The antibody Fv covered a patch on thiamine biosynthesis protein ThiS from Alcaligenaceae, where phenylalanines and a glutamate lay among strands and loops beside a basic helix. All structures and binding effects described here were computed, and none was measured.

Target sequence: MSTLHISVNGTEHNIASGTTLAQLIAHLQSTAGQADDPAAVATAVNEVFIPRPKRGDTVLSEGDQVFTFSPITGG

Starting design: VH: QVQLVQSGAEVKKPGASVKVSCKASGYTFTDHWTHWVRQAPGQGLEWMGYINPENGYTKYNEKFKGKATMTSDTSASTAYMELSSLRSDDTAVYYCARYEDNDGMTLGYWGQGTTVTVSS VL: DIVMTQSPSTLSASVGDRVTITCKASQSIDDHLAWYQQKPGKAPKLLISDADTLQSGVPSRFSGSGSGTEFTLTISSLQPDDFATYFCQQGLRLSATFGQGTKLEIK

Predicted structure:
């Protein structure tokens, strides 16, 4: 399976297997038309805060709940 | 300037319900999660839960599941918390709060608090 | 869950004193520790985030230190305005957990 089902702020997203949190955040910012600014968002995975330097080492898994604490929207 | 303005004090009898409001201004309400924290008289702070006003996602402290219901009205930039089946030990000050804008999990913005008194 | 334990519960001190309040976490929270000041009838005010980062507008006599499981809040020279209750809070998990508080009383 090359696709994972995760949630971001309670909304379902489909992502490639092996995607890191850093890649997810960059993708969400790009899709929303925002600059690639990882400092503009704070993140948690499964209720645990993930600091910016650790996002690249955080590989997402099926069913992960990702929370962001500034505006990243699909819209 | 970020502001969270809460509804006024409430006095209720046991078995009633109460709905506390928290009106946000100075920021885009749907961009930030709203937290609720309670403080019983003379006691510490207890986190109750949060709501994402963008999509209505909520998370509750297990202690308050079935007691508290969190909702929001994005057109009014207002978060709500309803407490049901009130008991005297629900007497407390209830705060809404929001995370600081920096990269962190700290509550930098607080409402003034709403005192709910439940007396027989 | 992560239990936050503060000591002392009450601290009496005089203006000009150096005071220290301690917060212990039941498991490591790295540096994700916040300190709040609360005066009677008021909402808590954030003083320090990430164990040692002083918030804007907070006097420089306040400082924080620690990592892992043990943290301190220090007021280098106590002022009358510092009479309040102080809470620590772990910021590692989104389900915030607060210490029970330390009431700072001026002699």
């Amino acid at each position: 399976m090359s696709t994972l089902h995760i949630s971001v702020n309670g909304t379902e997203h489909n992502i490639a297997s092996g995607t890191t949190l850093a890649q997810l955040i960059a993708h969400l910012q790009s899709t929303a038309g925002q600059a690639d600014d990882p400092a503009a968002v704070a993140t948690a995975v499964n209720e645990v805060f993930i600091p910016r330097p650790k996002r690249g080492d955080t590989v997402l898994s099926e069913g992960d709940q990702v929370f962001t604490f500034s505006p990243i929207t699909g819209g | 300037q970020v502001q969270l303005v809460q509804s006024g004090a409430e006095v209720k009898k046991p078995g009633a319900s109460v709905k506390v409001s928290c009106k946000a201004s100075g920021y885009t309400f749907t961009d930030h999660w709203t937290h609720w924290v309670r403080q019983a008289p003379g006691q510490g702070l207890e986190w109750m839960g949060y709501i994402n006003p963008e999509n209505g996602y909520t998370k509750y402290n297990e202690k308050f599941k079935g007691k508290a219901t969190m909702t929001s009205d994005t057109s009014a930039s207002t978060a709500y918390m309803e407490l049901s089946s009130l008991r005297s030990d629900d007497t407390a000050v209830y705060y809404c709060a929001r995370y600081e804008d920096n990269d962190g999990m700290t509550l930098g913005y607080w409402g003034q608090g709403t005192t709910v008194t439940v007396s027989s | 869950d992560i239990v936050m334990t503060q000591s002392p519960s009450t601290l009496s001190a005089s203006v000009g004193d150096r005071v220290t309040i301690t917060c212990k976490a039941s498991q490591s929270i790295d540096d994700h520790l916040a300190w709040y000041q609360q005066k009677p009838g008021k909402a808590p005010k954030l003083l320090i985030s990430d164990a040692d980062t002083l918030q804007s507008g907070v006097p420089s006599r306040f400082s924080g230190s620690g990592s892992g499981t043990e943290f301190t809040l220090t007021i280098s020279s106590l002022q009358p305005d510092d009479f309040a209750t102080y809470f620590c809070q772990q910021g590692l998990r989104l389900s915030a957990t607060f210490g029970q508080g330390t009431k700072l009383e001026i002699k």

Numbering is sequential along each chain. Binder residues are labelled heavy or light, and all others belong to the target. Each round mutated the incumbent, the best design so far.

Round 1 set heavy glycine 104 to phenylalanine and light leucine 94 to lysine against the incumbent, and the predicted advantage went to the incumbent. Light Leu94 had rested against Ala44, Glu47 and Phe69, sharing a backbone hydrogen bond with Glu47, while heavy Gly104 had grazed Phe49 and Phe69. The variant could not be placed reliably, perhaps because of buried charge or crowding.

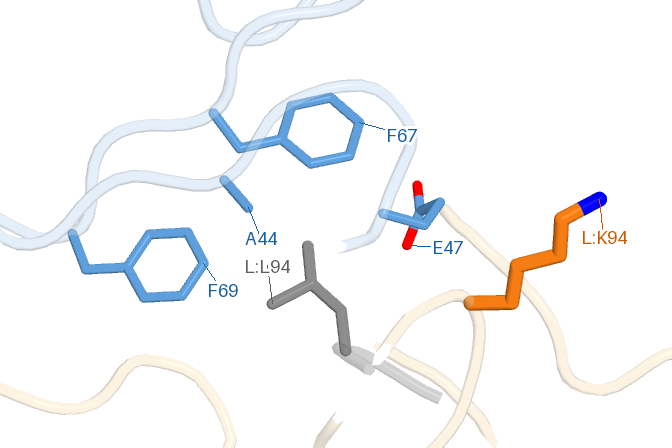
Light leucine 94 to lysine, laid onto the earlier pose, with the old side chain gray, the new one orange, and target Ala44, Glu47, Phe67 and Phe69 blue. In every panel, a dashed line is a polar contact in that particular model; a bond that most other predictions lack is treated as absent in the text.

In round 2, heavy aspartate 31 to tryptophan with light leucine 94 to tyrosine seemed to diminish predicted affinity. Heavy Asp31 had only brushed Ser70. No dependable pose emerged, and either ring may have been too bulky.

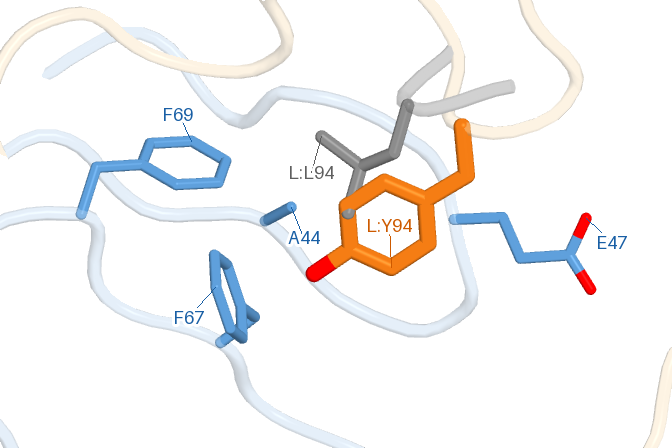
Light leucine 94 to tyrosine, with Ala44, Glu47, Phe67 and Phe69.

Round 3 assessed light leucine 92 to tyrosine with light leucine 94 to glutamine, and modelled binding was weaker than the incumbent's. Light Leu92 had lain against Val48, its backbone bonded to that of Phe49. The new pose was uncertain, but both leucines plausibly supported this backbone pairing.

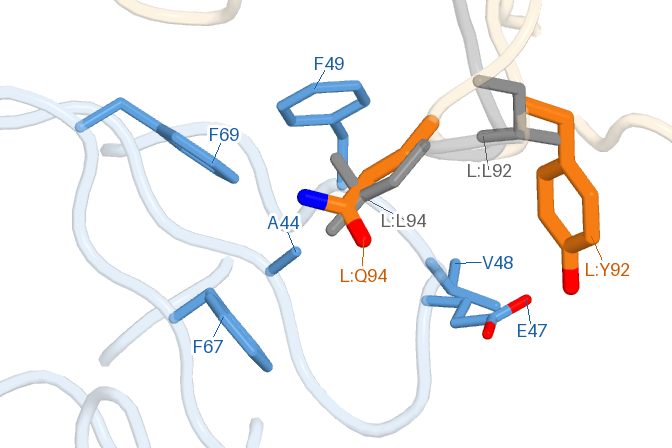
Light leucine 92 to tyrosine and leucine 94 to glutamine, with Glu47, Val48, Phe49 and Phe69.

For heavy aspartate 103 to asparagine and light glycine 91 to serine in round 4, the computed outcome was a wash, so the incumbent stayed. Heavy 103 lost its contact with Phe49, which light 91 still grazed. Heavy Lys59 gained contact with Glu47, possibly compensating.

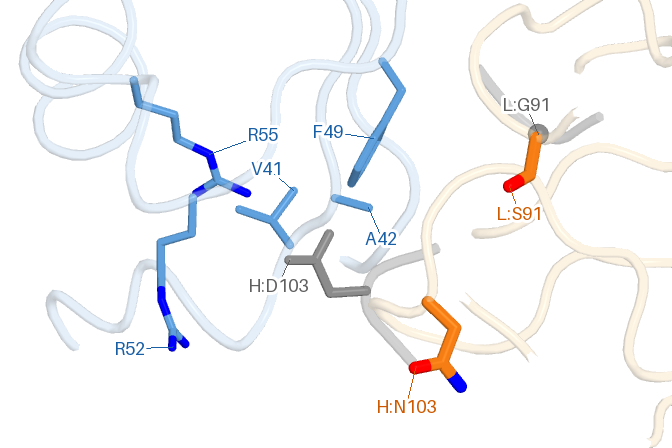
Heavy aspartate 103 to asparagine and light glycine 91 to serine, with Phe49, Arg52 and Arg55.

Round 5 compared light leucine 94 to threonine plus light serine 95 to tyrosine with the incumbent, which kept the predicted advantage. Light Ser95 had scarcely met Glu47. The variant lacked a trustworthy pose, and threonine may have covered less of the leucine's hydrophobic site.

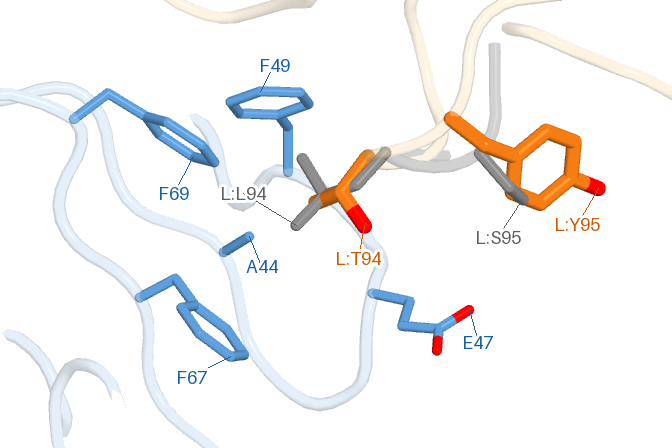
Light leucine 94 to threonine and serine 95 to tyrosine, with Ala44, Glu47 and Phe69.

In round 6, heavy aspartate 103 to valine with light glycine 91 to isoleucine appeared to lower modelled affinity. Both positions had bordered Phe49, where branched side chains might have crowded the ring, though no reliable pose showed this.

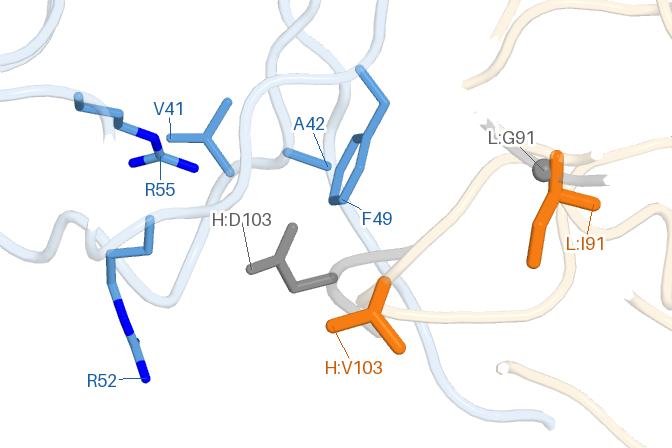
Heavy aspartate 103 to valine and light glycine 91 to isoleucine, with Phe49, Arg52 and Arg55.

Round 7 assessed heavy asparagine 102 to glycine with light glycine 91 to alanine, and predicted binding was stronger than the incumbent's. Heavy 102, previously without a steady contact, now brushed Ala39, Ala42 and Ser70, and light 91 still grazed Phe49. Heavy Asp103 gained a salt bridge to Arg55, suggesting that its loop had settled closer. Both mutations were carried forward.

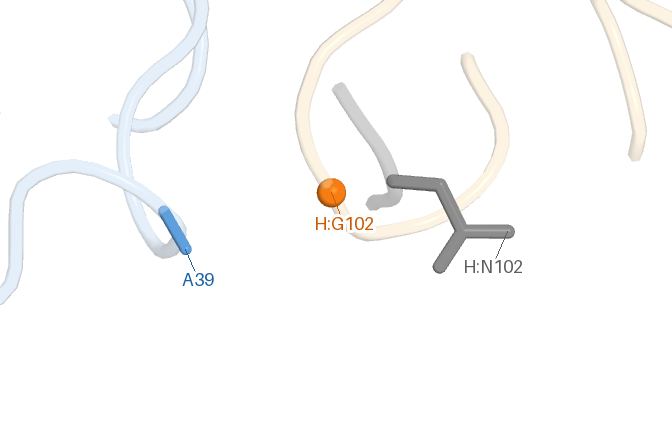
Heavy asparagine 102 to glycine, with Ala39.

For heavy tyrosine 99 to leucine and light arginine 93 to phenylalanine in round 8, the computed outcome was a loss. Heavy 99 still met Phe69, and light 93 went from skimming Glu47 and Val48 to resting on Val48. However, light Leu94 lost a contact it had acquired with Phe67, which may have contributed.

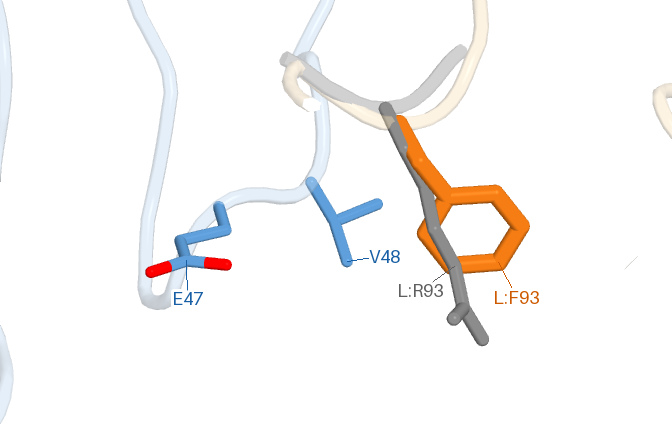
Light arginine 93 to phenylalanine, with Glu47 and Val48.

Round 9 set heavy glycine 104 to valine and light aspartate 30 to tyrosine against the incumbent, which held a large predicted advantage. Heavy Gly104 had sat close to Ala42 and Phe49, and light Asp30 had formed a salt bridge with Lys54. With the pose unresolved, crowding and the missing charge were both plausible causes.

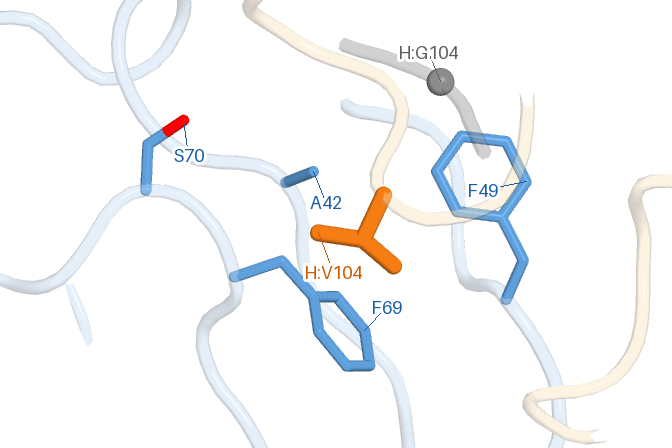
Heavy glycine 104 to valine, laid onto the earlier pose, with Ala42, Phe49 and Phe69.

In round 10, heavy aspartate 31 to glycine with heavy aspartate 103 to phenylalanine seemed to diminish computed affinity. Heavy 31 traded Pro71 for faint contacts with Phe69 and Ser70. Heavy 103 still lay against Phe49 and Arg52 but lost its hydrogen bond to the Arg52 backbone and its Arg55 salt bridge, suggesting that a ring suited the basic helix less well.

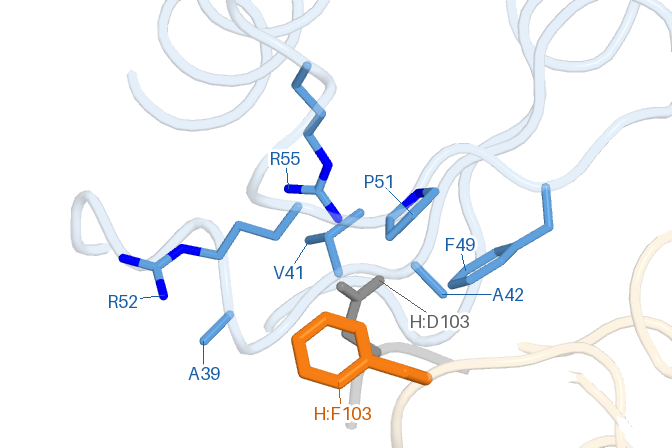
Heavy aspartate 103 to phenylalanine, with Phe49, Arg52 and Arg55.

Round 11 assessed heavy tyrosine 57 to asparagine with light leucine 94 to tyrosine, and modelled binding was far weaker than the incumbent's. Both original residues had covered Phe67. Disturbing the pair may explain why no credible pose was found.

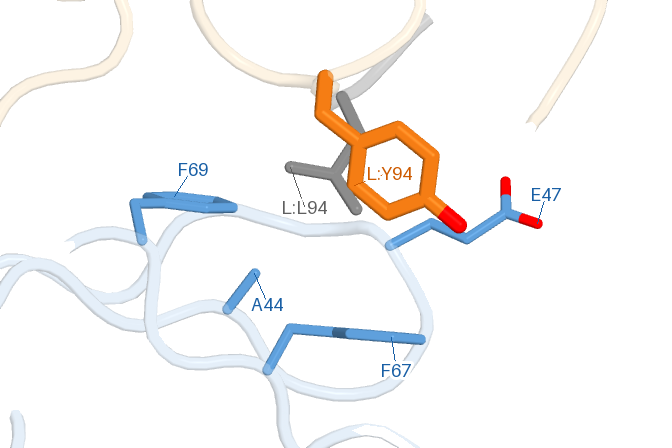
Light leucine 94 to tyrosine, with Ala44, Glu47, Phe67 and Phe69.

For heavy aspartate 31 to phenylalanine and heavy tyrosine 57 to isoleucine in round 12, the predicted outcome was a large gain. Heavy 31 kept Pro71 and added Ser70, while heavy 57 left Phe67 and only brushed Asn9 and Gly10. A ring against proline may have helped, but the contacts did not explain so large a change. The variant became the incumbent.

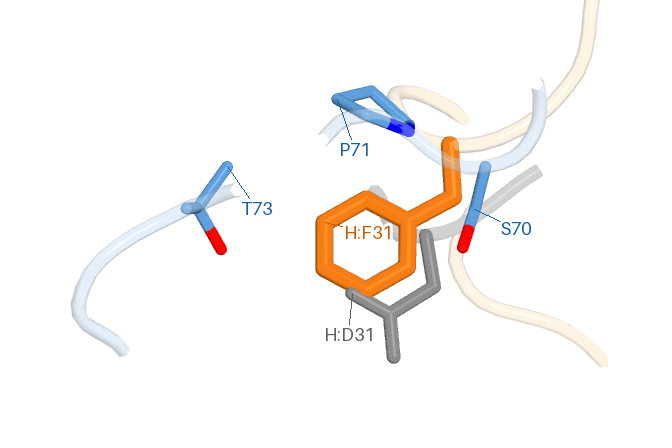
Heavy aspartate 31 to phenylalanine, with Ser70, Pro71 and Thr73.

Round 13 compared heavy asparagine 55 to serine plus light histidine 32 to tryptophan with the incumbent, which had a large computed advantage. Heavy 55 lost its hydrogen bond to the Asn9 backbone, while light 32 kept Phe49 and Pro51. Heavy Phe31 left Ser70, and heavy Asp103 lost Pro51 and its Arg52 backbone bond, perhaps because the larger ring shifted the fit.

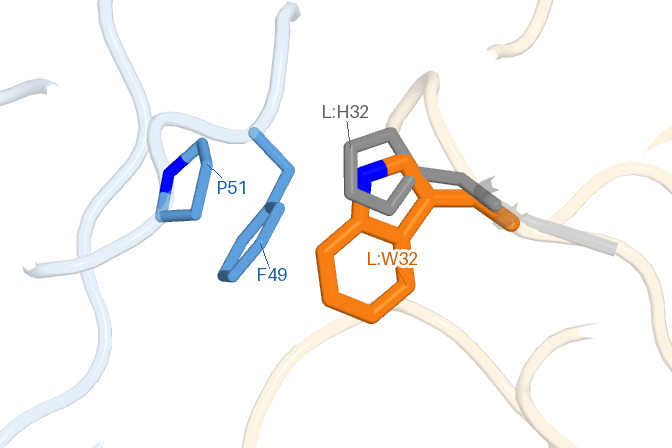
Light histidine 32 to tryptophan, with Phe49 and Pro51.

In round 14, heavy phenylalanine 31 to aspartate, a reversion, with heavy methionine 105 to proline seemed to enhance predicted affinity. Heavy 105 retained Phe49 and Phe69, and heavy 31 kept only Pro71. Heavy Asp103 lost Pro51 and light Leu94 lost Phe67, so contacts did not explain the gain, though proline may have stiffened the loop. Both mutations were kept.

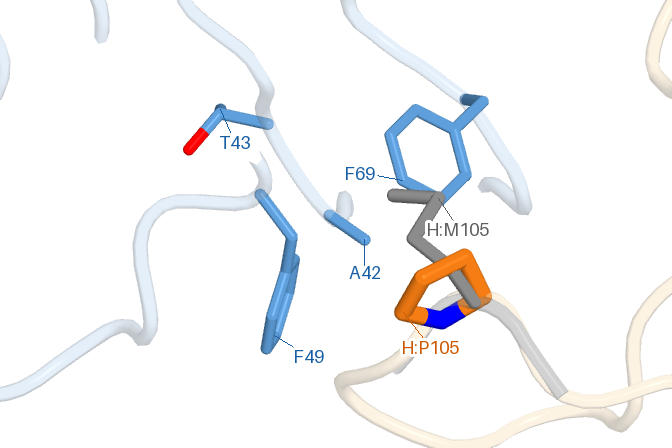
Heavy methionine 105 to proline, with Ala42, Phe49 and Phe69.

Round 15 assessed heavy lysine 59 to threonine with light leucine 94 to serine, and computed binding was far weaker than the incumbent's. Both original side chains had lain against Glu47. The shorter replacements gave no reliable pose and probably left that region poorly covered.

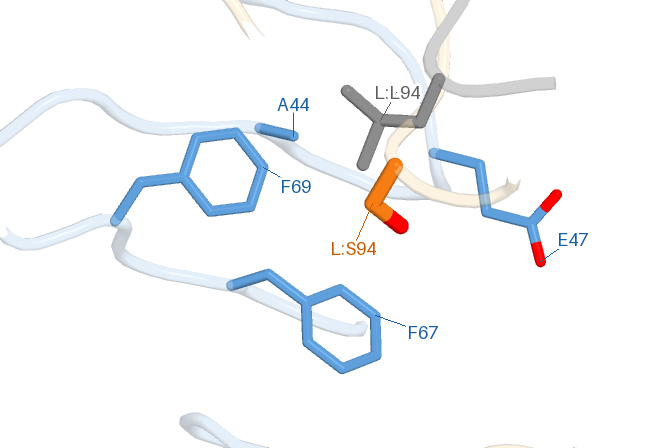
Light leucine 94 to serine, with Ala44, Glu47, Phe67 and Phe69.

For heavy histidine 32 to phenylalanine and heavy tyrosine 99 to methionine in round 16, the modelled outcome was a large loss. Heavy 32 loosened from Ser70, merely grazing it and Ile72, while heavy 99 still met Phe69. Heavy Asp103 lost its packing and backbone bond with Arg52, suggesting a wider disturbance.

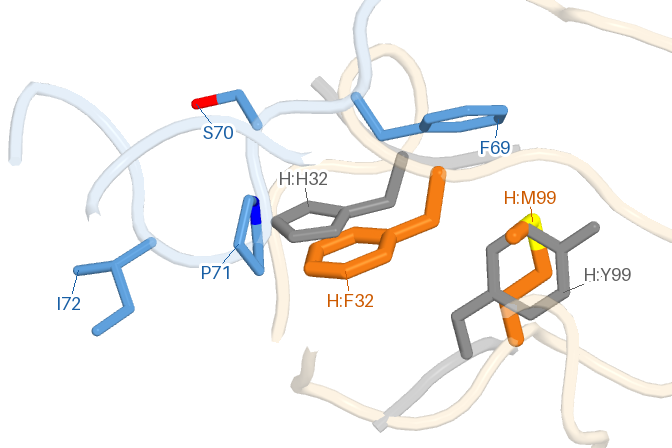
Heavy histidine 32 to phenylalanine and tyrosine 99 to methionine, with Phe69, Ser70 and Ile72.

Round 17 set heavy aspartate 101 to phenylalanine and heavy glycine 104 to isoleucine against the incumbent, and the prediction strongly favored the incumbent. Heavy 101 newly reached Phe69, but heavy 104 lost its faint contacts with Ala42 and Phe49. Heavy Asp103 lost its packing against Phe49 and Arg52 and its bond to the Arg52 backbone, as though added bulk had displaced the loop.

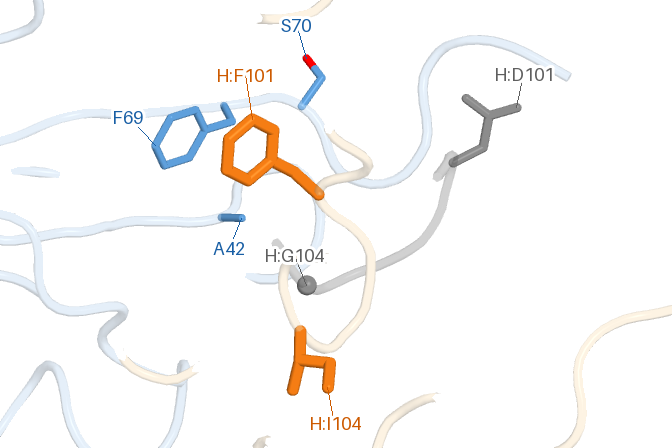
Heavy aspartate 101 to phenylalanine and glycine 104 to isoleucine, with Ala42, Phe69 and Ser70 and the old binder laid onto the new pose.

In round 18, heavy aspartate 31 to tyrosine with heavy glutamate 100 to tyrosine seemed to leave predicted affinity intact. Heavy 31 exchanged Pro71 for a glancing contact with Ser70, and heavy 100 had no steady contact either way, consistent with peripheral roles. The incumbent stayed.

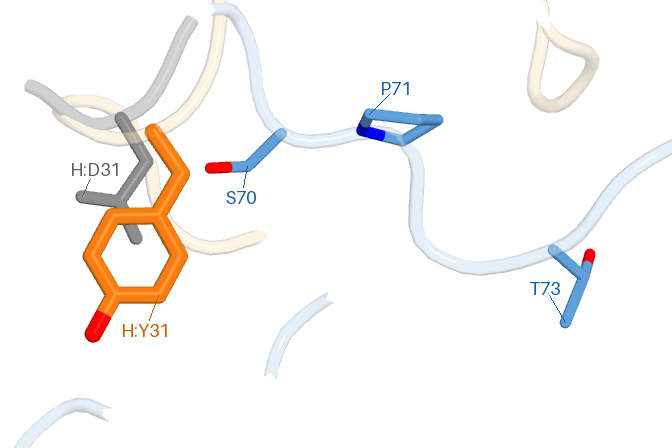
Heavy aspartate 31 to tyrosine, with Ser70, Pro71 and Thr73.

The best design came from round 14 and differed from the start by heavy Ile57, heavy Gly102, heavy Pro105 and light Ala91, none of which was tested alone. It was predicted to bind far better than the start, with a confidently modelled interface.

Final design: VH: QVQLVQSGAEVKKPGASVKVSCKASGYTFTDHWTHWVRQAPGQGLEWMGYINPENGITKYNEKFKGKATMTSDTSASTAYMELSSLRSDDTAVYYCARYEDGDGPTLGYWGQGTTVTVSS VL: DIVMTQSPSTLSASVGDRVTITCKASQSIDDHLAWYQQKPGKAPKLLISDADTLQSGVPSRFSGSGSGTEFTLTISSLQPDDFATYFCQQALRLSATFGQGTKLEIK

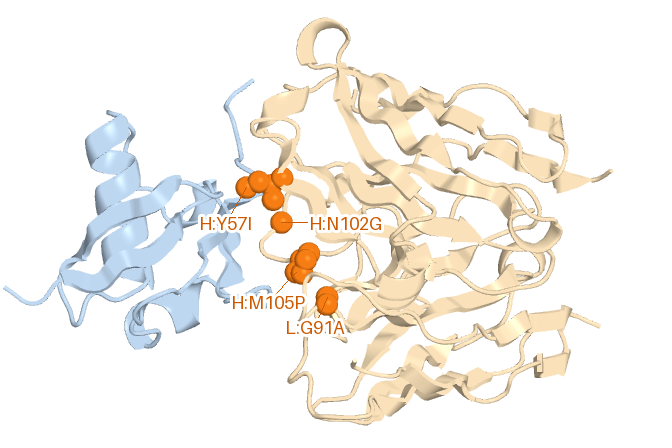
The final complex, with the target pale blue, the binder pale orange and side chains that differ from the start as orange spheres.

The predictions favored hydrophobic and aromatic cover for the target's phenylalanines. In the final model, heavy Trp33 and heavy Ile57 met Phe67, heavy Trp33 and heavy Tyr99 met Phe69, light His32 met Phe49, and heavy Pro105 spanned Phe49 and Phe69. Leucines were preferred at light 92 and 94, pairing backbones with Phe49 and Glu47. Around this core, the favored design placed acids against the basic helix, light Asp30 at Lys54 and heavy Asp103 at Arg52. It also hydrogen-bonded heavy Tyr50 to Glu47, beside heavy Lys59, and heavy Asn55 to Asn9.

Although paired mutations left individual causes uncertain, the predictions favored small residues at heavy 102, heavy 104 and light 91. They argued against replacing light Leu94 or heavy Tyr99, enlarging heavy Gly104, or making heavy 103 hydrophobic.